The target is an Actinomycetes protein containing a 4-oxalocrotonate tautomerase domain. The site is made mostly of loops, bringing together the amino terminus, a stretch rich in positive charge, a short central segment and the carboxy-terminal tail.

Target sequence: MPYVHLTLNKPDLPQETVNRLATSITDLLAQDMRKIARITVMNVDLQPERFWYVGATAVSGVGGHLEVLLSAEINTDEEKATFIAHAYDALQDILGDLASIFYIAVREIPALDWGYNGIPQGARTVDTD

The starting design is a helical minibinder of 81 residues: ESREEVIRKYEKALEKLERMAEEVLSGKLDIDDFYELYENLHFMARRALRSGAISEEDKKSLIRRLNSISRELRERLREMQ

Computed backbone of the complex, before any changes:
Amino acid sequence: MPYVHLTLNKPDLPQETVNRLATSITDLLAQDMRKIARITVMNVDLQPERFWYVGATAVSGVGGHLEVLLSAEINTDEEKATFIAHAYDALQDILGDLASIFYIAVREIPALDWGYNGIPQGARTVDTD
Amino acid sequence: ESREEVIRKYEKALEKLERMAEEVLSGKLDIDDFYELYENLHFMARRALRSGAISEEDKKSLIRRLNSISRELRERLREMQ
Repeated sequence: MPYVHLTLNKPDLPQETVNRLATSITDLLAQDMRKIARITVMNVDLQPERFWYVGATAVSGVGGHLEVLLSAEINTDEEKATFIAHAYDALQDILGDLASIFYIAVREIPALDWGYNGIPQGARTVDTD
Repeated sequence: ESREEVIRKYEKALEKLERMAEEVLSGKLDIDDFYELYENLHFMARRALRSGAISEEDKKSLIRRLNSISRELRERLREMQ
């Protein structure tokens, strides 16, 4: 049940590349984090190149941030570390040279504090029969 | 709900999850359906603990069994590459 926000300093990224980013990150969340692919929401936010800084210097390469919101107390530290590594590699493979520092954040939210379509994640049920 | 009824319901759901894992491995089920039940069983155990129906030890035991099923499916999928 993740919400994903990818911000990049590439205002003219082709739609096909944006589609590859969304598919790749969604698949990694399923593979590494055991997340439901069909309800993973992703926003790709394309910004001007000149507005991204590392160490107070305008970046060389692709600047950005990947932020993943998901429910707390499900994934292990090892699963999160694996996803961060695989997501970084996938971003580099798709986008080329990333900025010298590129943050990826997994933000864990208590399951009753967020939800989709008007229902908290921790209040969701399924028929066991 | 009594402790015994909560645990019985959970165990039935774990049996269902095991069957879903076999259906995923045979290509008969989308892994998203497995993950949906998997994640909701985390929430079910936490609700049962919060309500006082089960102990912390009960919750840990149920979650350990839940994670064992998921780990086995993932290991078997990796072997099929």

The binder's second helix supplies most of the interface, with the first and third touching its edges. All structures and all changes in binding described here are computed predictions, unconfirmed by measurement. Each trial mutates the working design, meaning the best binder so far, and is compared with it.

## Trial 1: Position 46

What happens on changing arginine 46 to leucine in the second helix?

Result: Predicted affinity falls, and the mutation is dropped. Arginine forms a salt bridge with target Glu73 and a hydrogen bond to its backbone, whereas leucine only rests against it. Leaving that glutamate without a replacement partner may explain the loss, although contacts with target Val126 and Arg34 also disappear elsewhere.

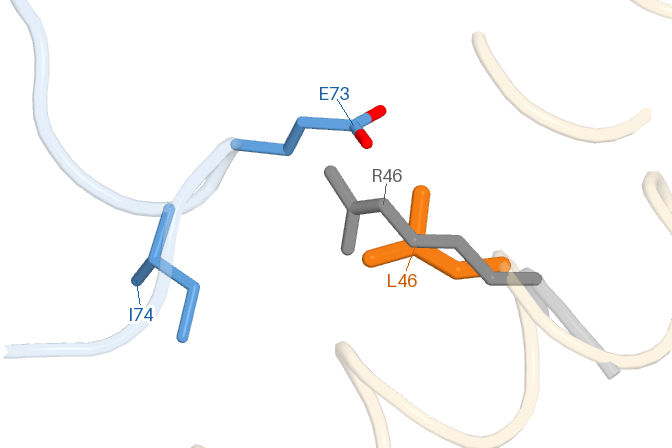
Arginine 46 (old side chain, gray) to leucine (new, orange), beside target Glu73 and Ile74 (blue). In every panel, a dashed line is a polar contact in that particular model; some don't hold up in repeat predictions, and the text doesn't count them.

## Trial 2: Position 32

How does aspartate 32 to leucine, early in the second helix, fare?

Result: It comes out far behind in the prediction. Aspartate lies against the target's Ile36 loop, hydrogen-bonds to the backbone of Ala37 and Arg38, and pairs with Arg38's charge. Leucine cannot make these polar contacts, a likely cause, but the variant cannot be placed reliably on the target.

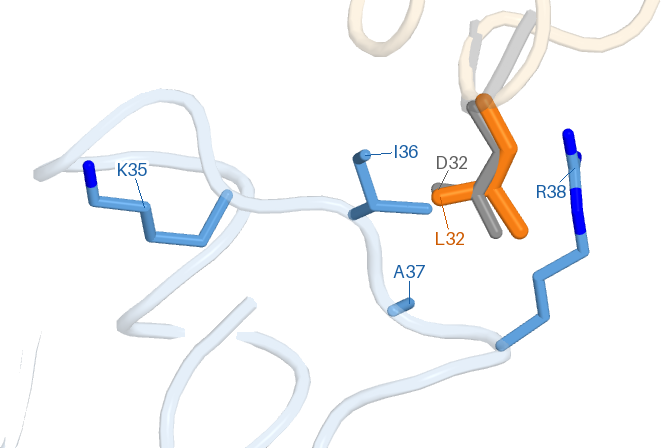
Aspartate 32 to leucine, overlaid on the earlier pose beside target Ile36, Ala37 and Arg38.

## Trial 3: Position 74

What does arginine 74 to glutamine do in the third helix?

Result: Predicted affinity holds about steady, so arginine stays. Glutamine still touches target Arg34 but gives up a hydrogen bond to the backbone of target Gln31. Removing a positive charge near Arg34 may offset that loss.

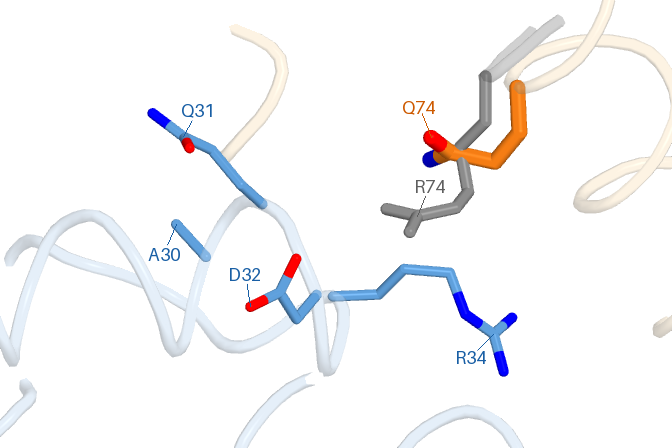
Arginine 74 to glutamine, near target Gln31 and Arg34.

## Trial 4: Position 32

What follows from changing aspartate 32 to alanine?

Result: The variant is a poorer predicted binder. Alanine only grazes target Ile36 and Arg38, and the backbone hydrogen bonds and salt bridge vanish. Since even a small replacement hurts, crowding alone is unlikely to explain this position's sensitivity.

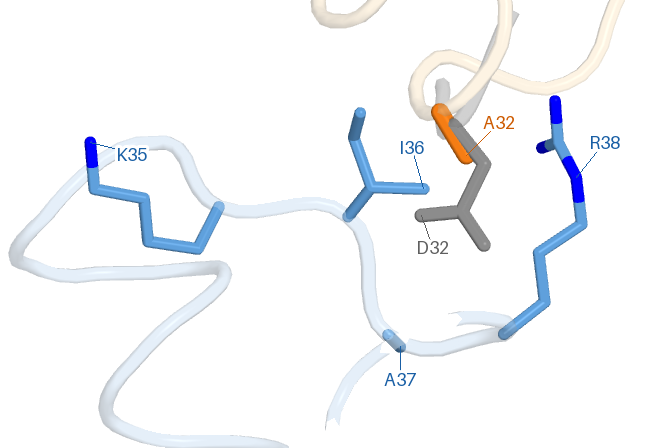
Aspartate 32 to alanine, beside target Ile36, Ala37 and Arg38.

## Trial 5: Position 50

Does arginine 50 to lysine, late in the second helix, matter?

Result: The prediction is about level, and arginine remains. Either side chain just brushes target Leu112. Binder Arg46 loses its packing and backbone hydrogen bond with target Glu73, apparently at little cost.

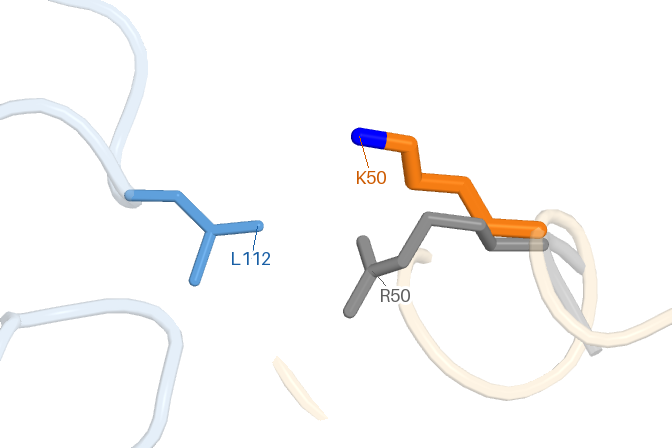
Arginine 50 to lysine, near target Leu112.

## Trial 6: Position 71

What is the effect of arginine 71 to aspartate in the third helix?

Result: Predicted affinity rises, and this becomes the working design. Arginine has no lasting target contact, while aspartate forms a salt bridge with target Arg34. Binder Arg74 also gains one with target Glu79. The charge reversal probably helps by giving a positive target loop a complementary neighbor.

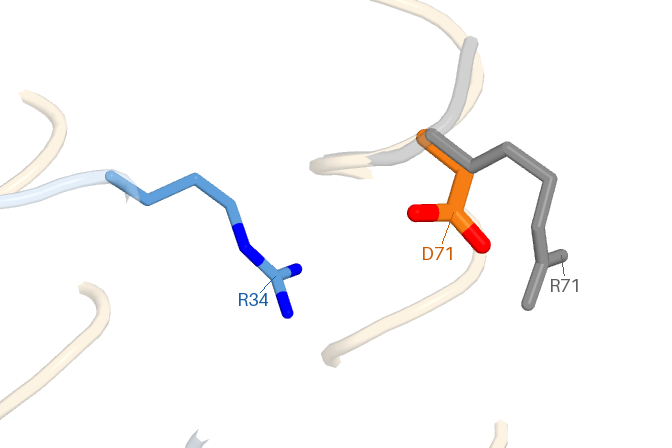
Arginine 71 to aspartate, beside target Arg34.

## Trial 7: Position 39

How does glutamate 39 to tryptophan, midway along the second helix, turn out?

Result: It is expected to be a much weaker binder. Tryptophan keeps contact with target Met1 and Ile74 and reaches Ile36 and Arg34, bonding to the latter's backbone. However, the salt bridge to target Lys35 goes, and binder Tyr38 and Ser70 lose contacts with Arg34. Added bulk seems a poor substitute for the charge pair.

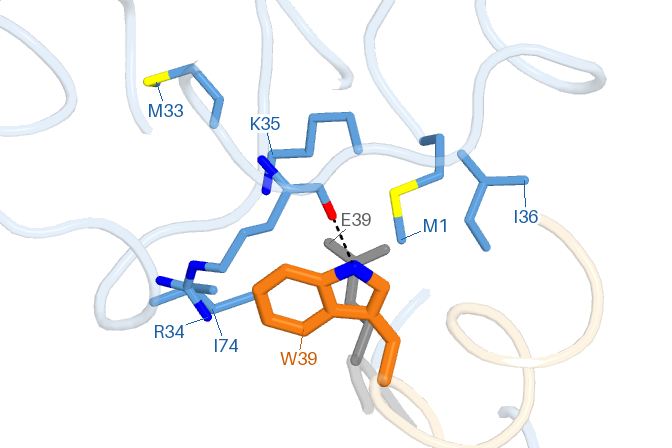
Glutamate 39 to tryptophan, among target Met1, Arg34, Lys35, Ile36 and Ile74.

## Trial 8: Position 48

What comes of alanine 48 to serine in the second helix?

Result: Predicted binding is essentially unchanged, so alanine stays. Neither residue makes steady contact with the target, leaving the added hydroxyl without a partner there.

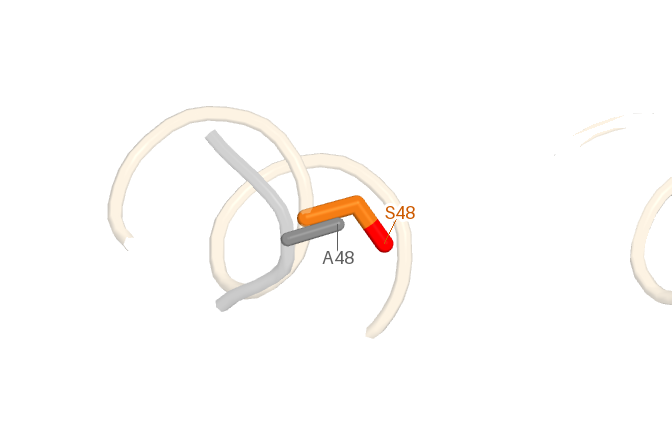
Alanine 48 to serine, with no target residue close enough to draw.

## Trial 9: Positions 32, 36 and 41

What if aspartate 32 to phenylalanine, glutamate 36 to asparagine and leucine 41 to isoleucine are combined in the second helix?

Result: Predicted affinity falls sharply. The binder shifts, bringing phenylalanine against target Ile39 and Tyr116 and asparagine against target Arg124; position 41 stays off the interface. Binder positions 32, 33 and 36 all lose their salt bridges to target Arg38. Disrupting this acidic cluster is a plausible cause, though no single mutation can be blamed.

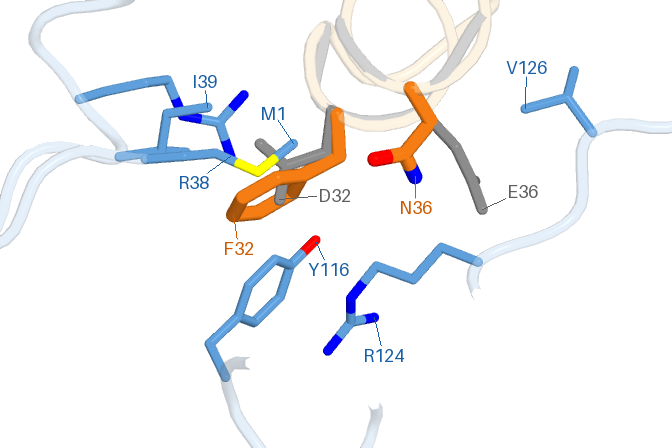
Aspartate 32 to phenylalanine and glutamate 36 to asparagine, with the old binder overlaid on the new pose, near target Arg38, Ile39, Tyr116 and Arg124.

## Trial 10: Position 43

How does phenylalanine 43 to tyrosine affect the second helix's fit?

Result: The designs roughly tie in the prediction, and phenylalanine is retained. Both rings nestle among target Met1, Ser71, Ile74, Ala111, Gln121 and Gly122. Tyrosine adds a hydrogen bond to Ser71, which may only repay the cost of taking its hydroxyl out of water. Meanwhile, binder Lys59 replaces Arg46 as the salt-bridge partner of target Glu73.

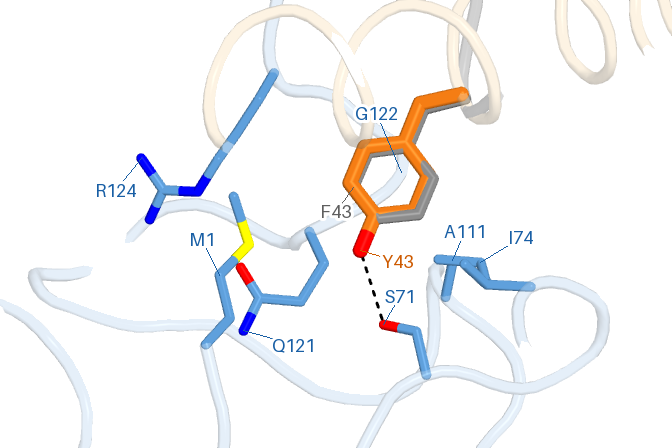
Phenylalanine 43 to tyrosine, among target Met1, Ser71, Ile74 and Ala111.

## Trial 11: Position 38

What does tyrosine 38 to tryptophan change in the same helix?

Result: Expected affinity is similar, so tyrosine stays. Both rings lie against target Arg34. Tryptophan trades a hydrogen bond to that residue for contact with target Ile74, apparently an even exchange.

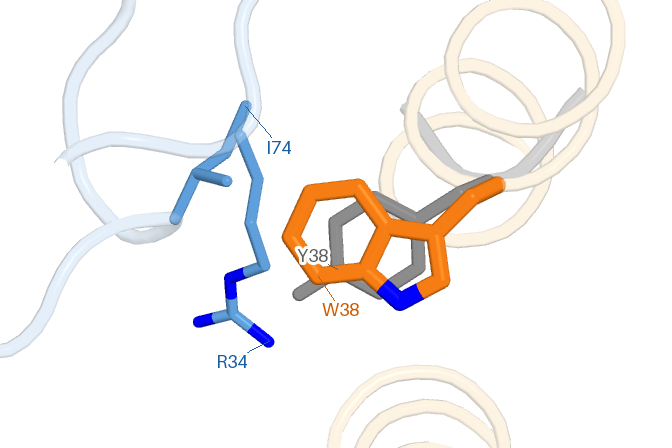
Tyrosine 38 to tryptophan, beside target Arg34 and Ile74.

## Trial 12: Position 16

In the first helix, what does lysine 16 to arginine do?

Result: The prediction hardly moves, and lysine remains. Both side chains donate a hydrogen bond to the backbone of target Asp127, suggesting that either serves this part of the tail.

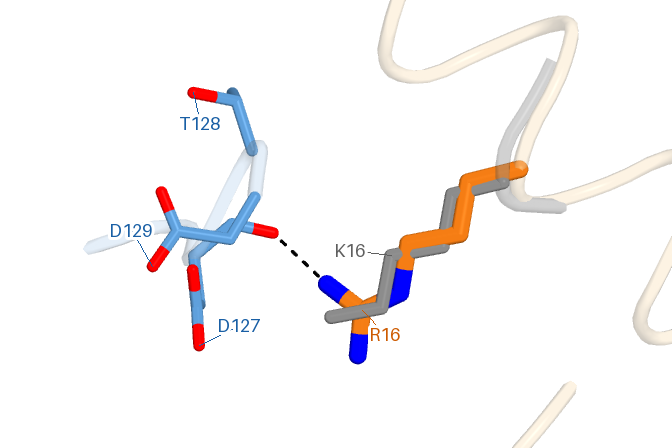
Lysine 16 to arginine, near target Asp127, Thr128 and Asp129.

## Trial 13: Position 32

How does aspartate 32 to tyrosine compare with the working design?

Result: It comes out behind in the prediction. The ring leans on target Ala30, Ile36 and Ala37 but makes none of aspartate's backbone hydrogen bonds. Target Arg38 gains a salt bridge from binder Asp30 while losing those from positions 32 and 36. Packing appears insufficient to replace the polar contacts.

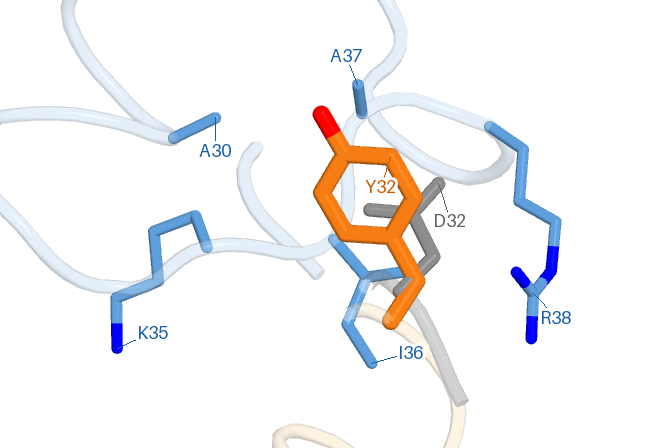
Aspartate 32 to tyrosine, beside target Ala30, Ile36, Ala37 and Arg38.

## Trial 14: Positions 35, 44 and 46

What do tyrosine 35 to phenylalanine, methionine 44 to glutamine and arginine 46 to phenylalanine do together in the second helix?

Result: The variant is a better predicted binder, and all three mutations enter the working design. Where binder Tyr35 touches target Arg34, Phe35 also contacts Ala30, Lys35 and Ile36. Binder Gln44 skims target Thr128, whereas methionine has no steady contact.

Binder Phe46 gives up the salt bridge with target Glu73 and settles against Leu112, but binder Lys59 takes over that bridge, a compensation absent in trial 1. Binder Asn40 also gains contacts with target Arg124 and Thr125. Broader nonpolar packing may contribute, but the credit cannot be divided among the mutations.

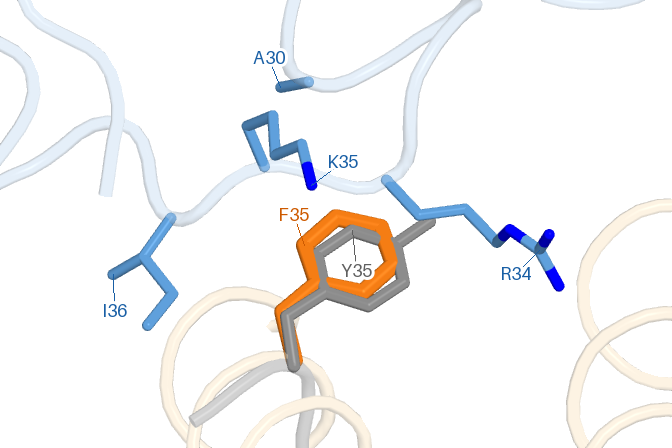
Tyrosine 35 to phenylalanine, among target Ala30, Arg34, Lys35 and Ile36.

## Trial 15: Position 60

What happens with lysine 60 to arginine in the third helix?

Result: Predicted affinity is about the same, and lysine is kept. The charge is conserved, and neither side chain consistently reaches the target.

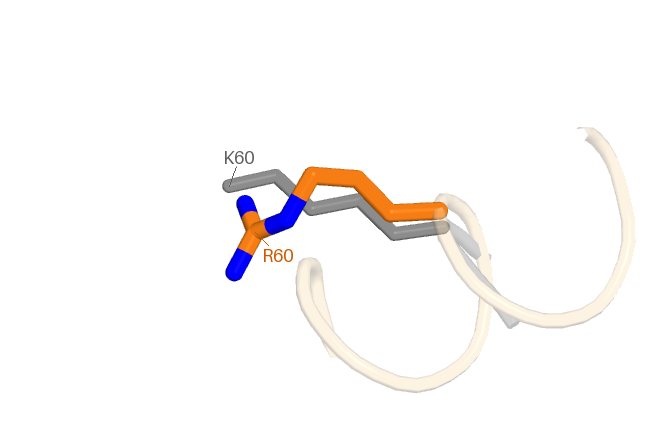
Lysine 60 to arginine, with no target residue near enough to show.

## Trial 16: Position 44

Does glutamine 44 to leucine alter the prediction?

Result: It comes out roughly level, so glutamine stays. A glancing contact moves from target Thr128 to Val126, binder Lys9 reaches Thr128, and binder Asn40 switches its hydrogen bond from the backbone of target Arg124 to that of Thr125. Glutamine itself therefore seems unnecessary for the gain in trial 14.

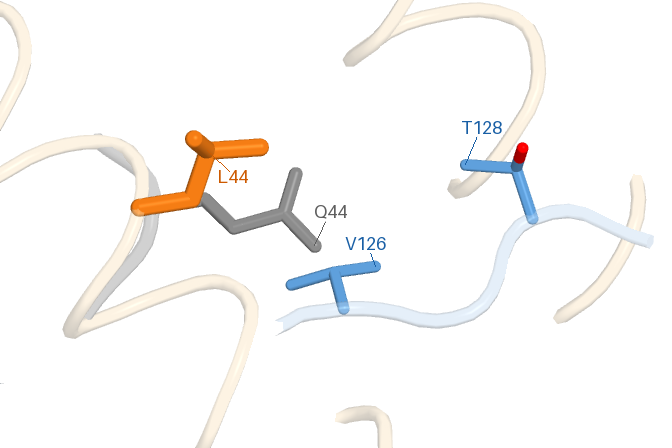
Glutamine 44 to leucine, near target Val126 and Thr128.

## Trial 17: Positions 16, 43 and 67

How do lysine 16 to arginine, phenylalanine 43 to valine and asparagine 67 to alanine, one in each helix, fare together?

Result: The variant is expected to be a far weaker binder. No reliable bound arrangement emerges, so its contacts are unknown. Valine probably underfills the pocket that binder Phe43 occupies, and alanine cannot keep asparagine's hydrogen bond to target Arg34. The position 16 mutation is neutral alone in trial 12, which points toward the other two without separating them.

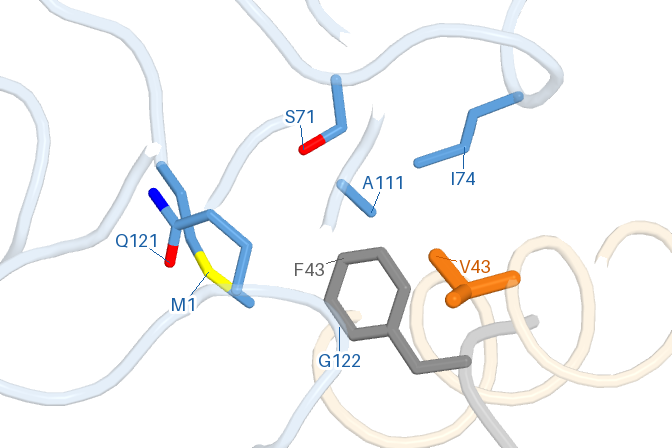
Phenylalanine 43 to valine, among target Met1, Ser71, Ile74 and Ala111.

## Trial 18: Positions 32, 46 and 47

What is the combined effect of aspartate 32 to asparagine, phenylalanine 46 to tryptophan and arginine 47 to lysine?

Result: Predicted affinity falls steeply. Asparagine keeps the backbone hydrogen bond to target Ala37 but loses the one to Arg38. Tryptophan leaves target Leu112 to hydrogen-bond with Glu73. Lysine scarcely reaches target Gly122, whereas arginine bonds to the backbone of both Gly122 and Arg124. Binder Phe35 also loses some packing. These conservative-looking mutations may add up to a large loss, though their shares are unknown.

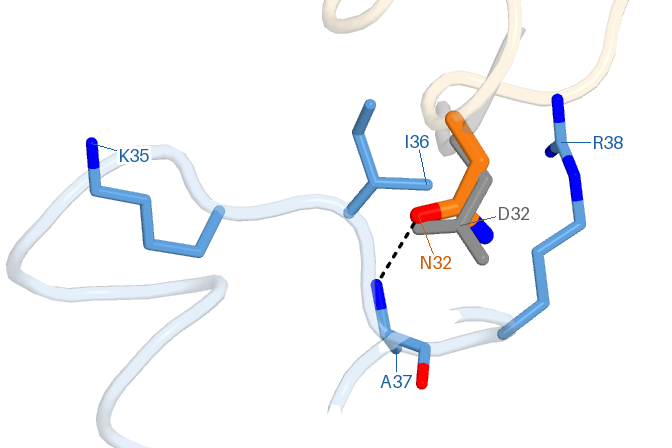
Aspartate 32 to asparagine, beside target Ile36, Ala37 and Arg38.

## What the predictions favor

The best design comes from trial 14 and is a better predicted binder than the start. It carries tyrosine 35 to phenylalanine, methionine 44 to glutamine, arginine 46 to phenylalanine and arginine 71 to aspartate.

Final sequence: ESREEVIRKYEKALEKLERMAEEVLSGKLDIDDFFELYENLHFQAFRALRSGAISEEDKKSLIRRLNSISDELRERLREMQ

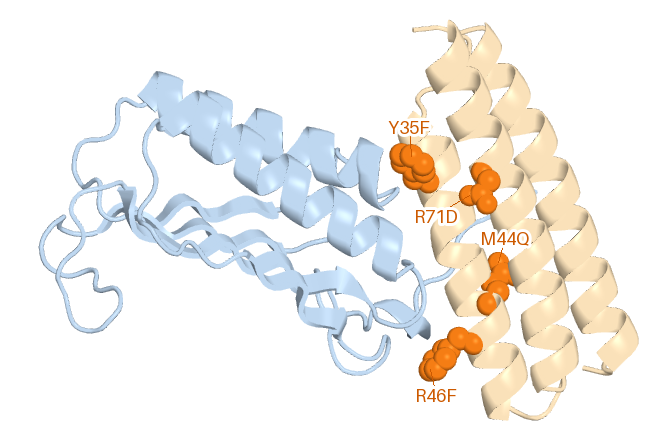
The final complex, with the target pale blue, the binder pale orange and side chains that differ from the start as orange spheres.

The predictions favor acidic side chains facing the target's positive loop: binder Asp71 at target Arg34, Glu39 at target Lys35, and Asp33 and Glu36 at target Arg38. Binder Asp32, which hydrogen-bonds to that loop's backbone, is preferred over every replacement tried.

They also favor an aromatic ring, phenylalanine or tyrosine, at binder position 43, in the pocket beside target Met1 and Ile74. Binder Phe35 and Phe46 are supported as part of a combination, with Lys59 pairing with target Glu73. Binder Arg47 seems worth keeping for its bonds to the target's backbone, although it is never tested alone.

Similar side chains at binder positions 16, 38, 48, 50 and 60 make little predicted difference. The changes to avoid are trading the acids at binder positions 32 and 39 for nonpolar or aromatic residues and, more tentatively, shrinking position 43 or leaving target Glu73 without a charged partner.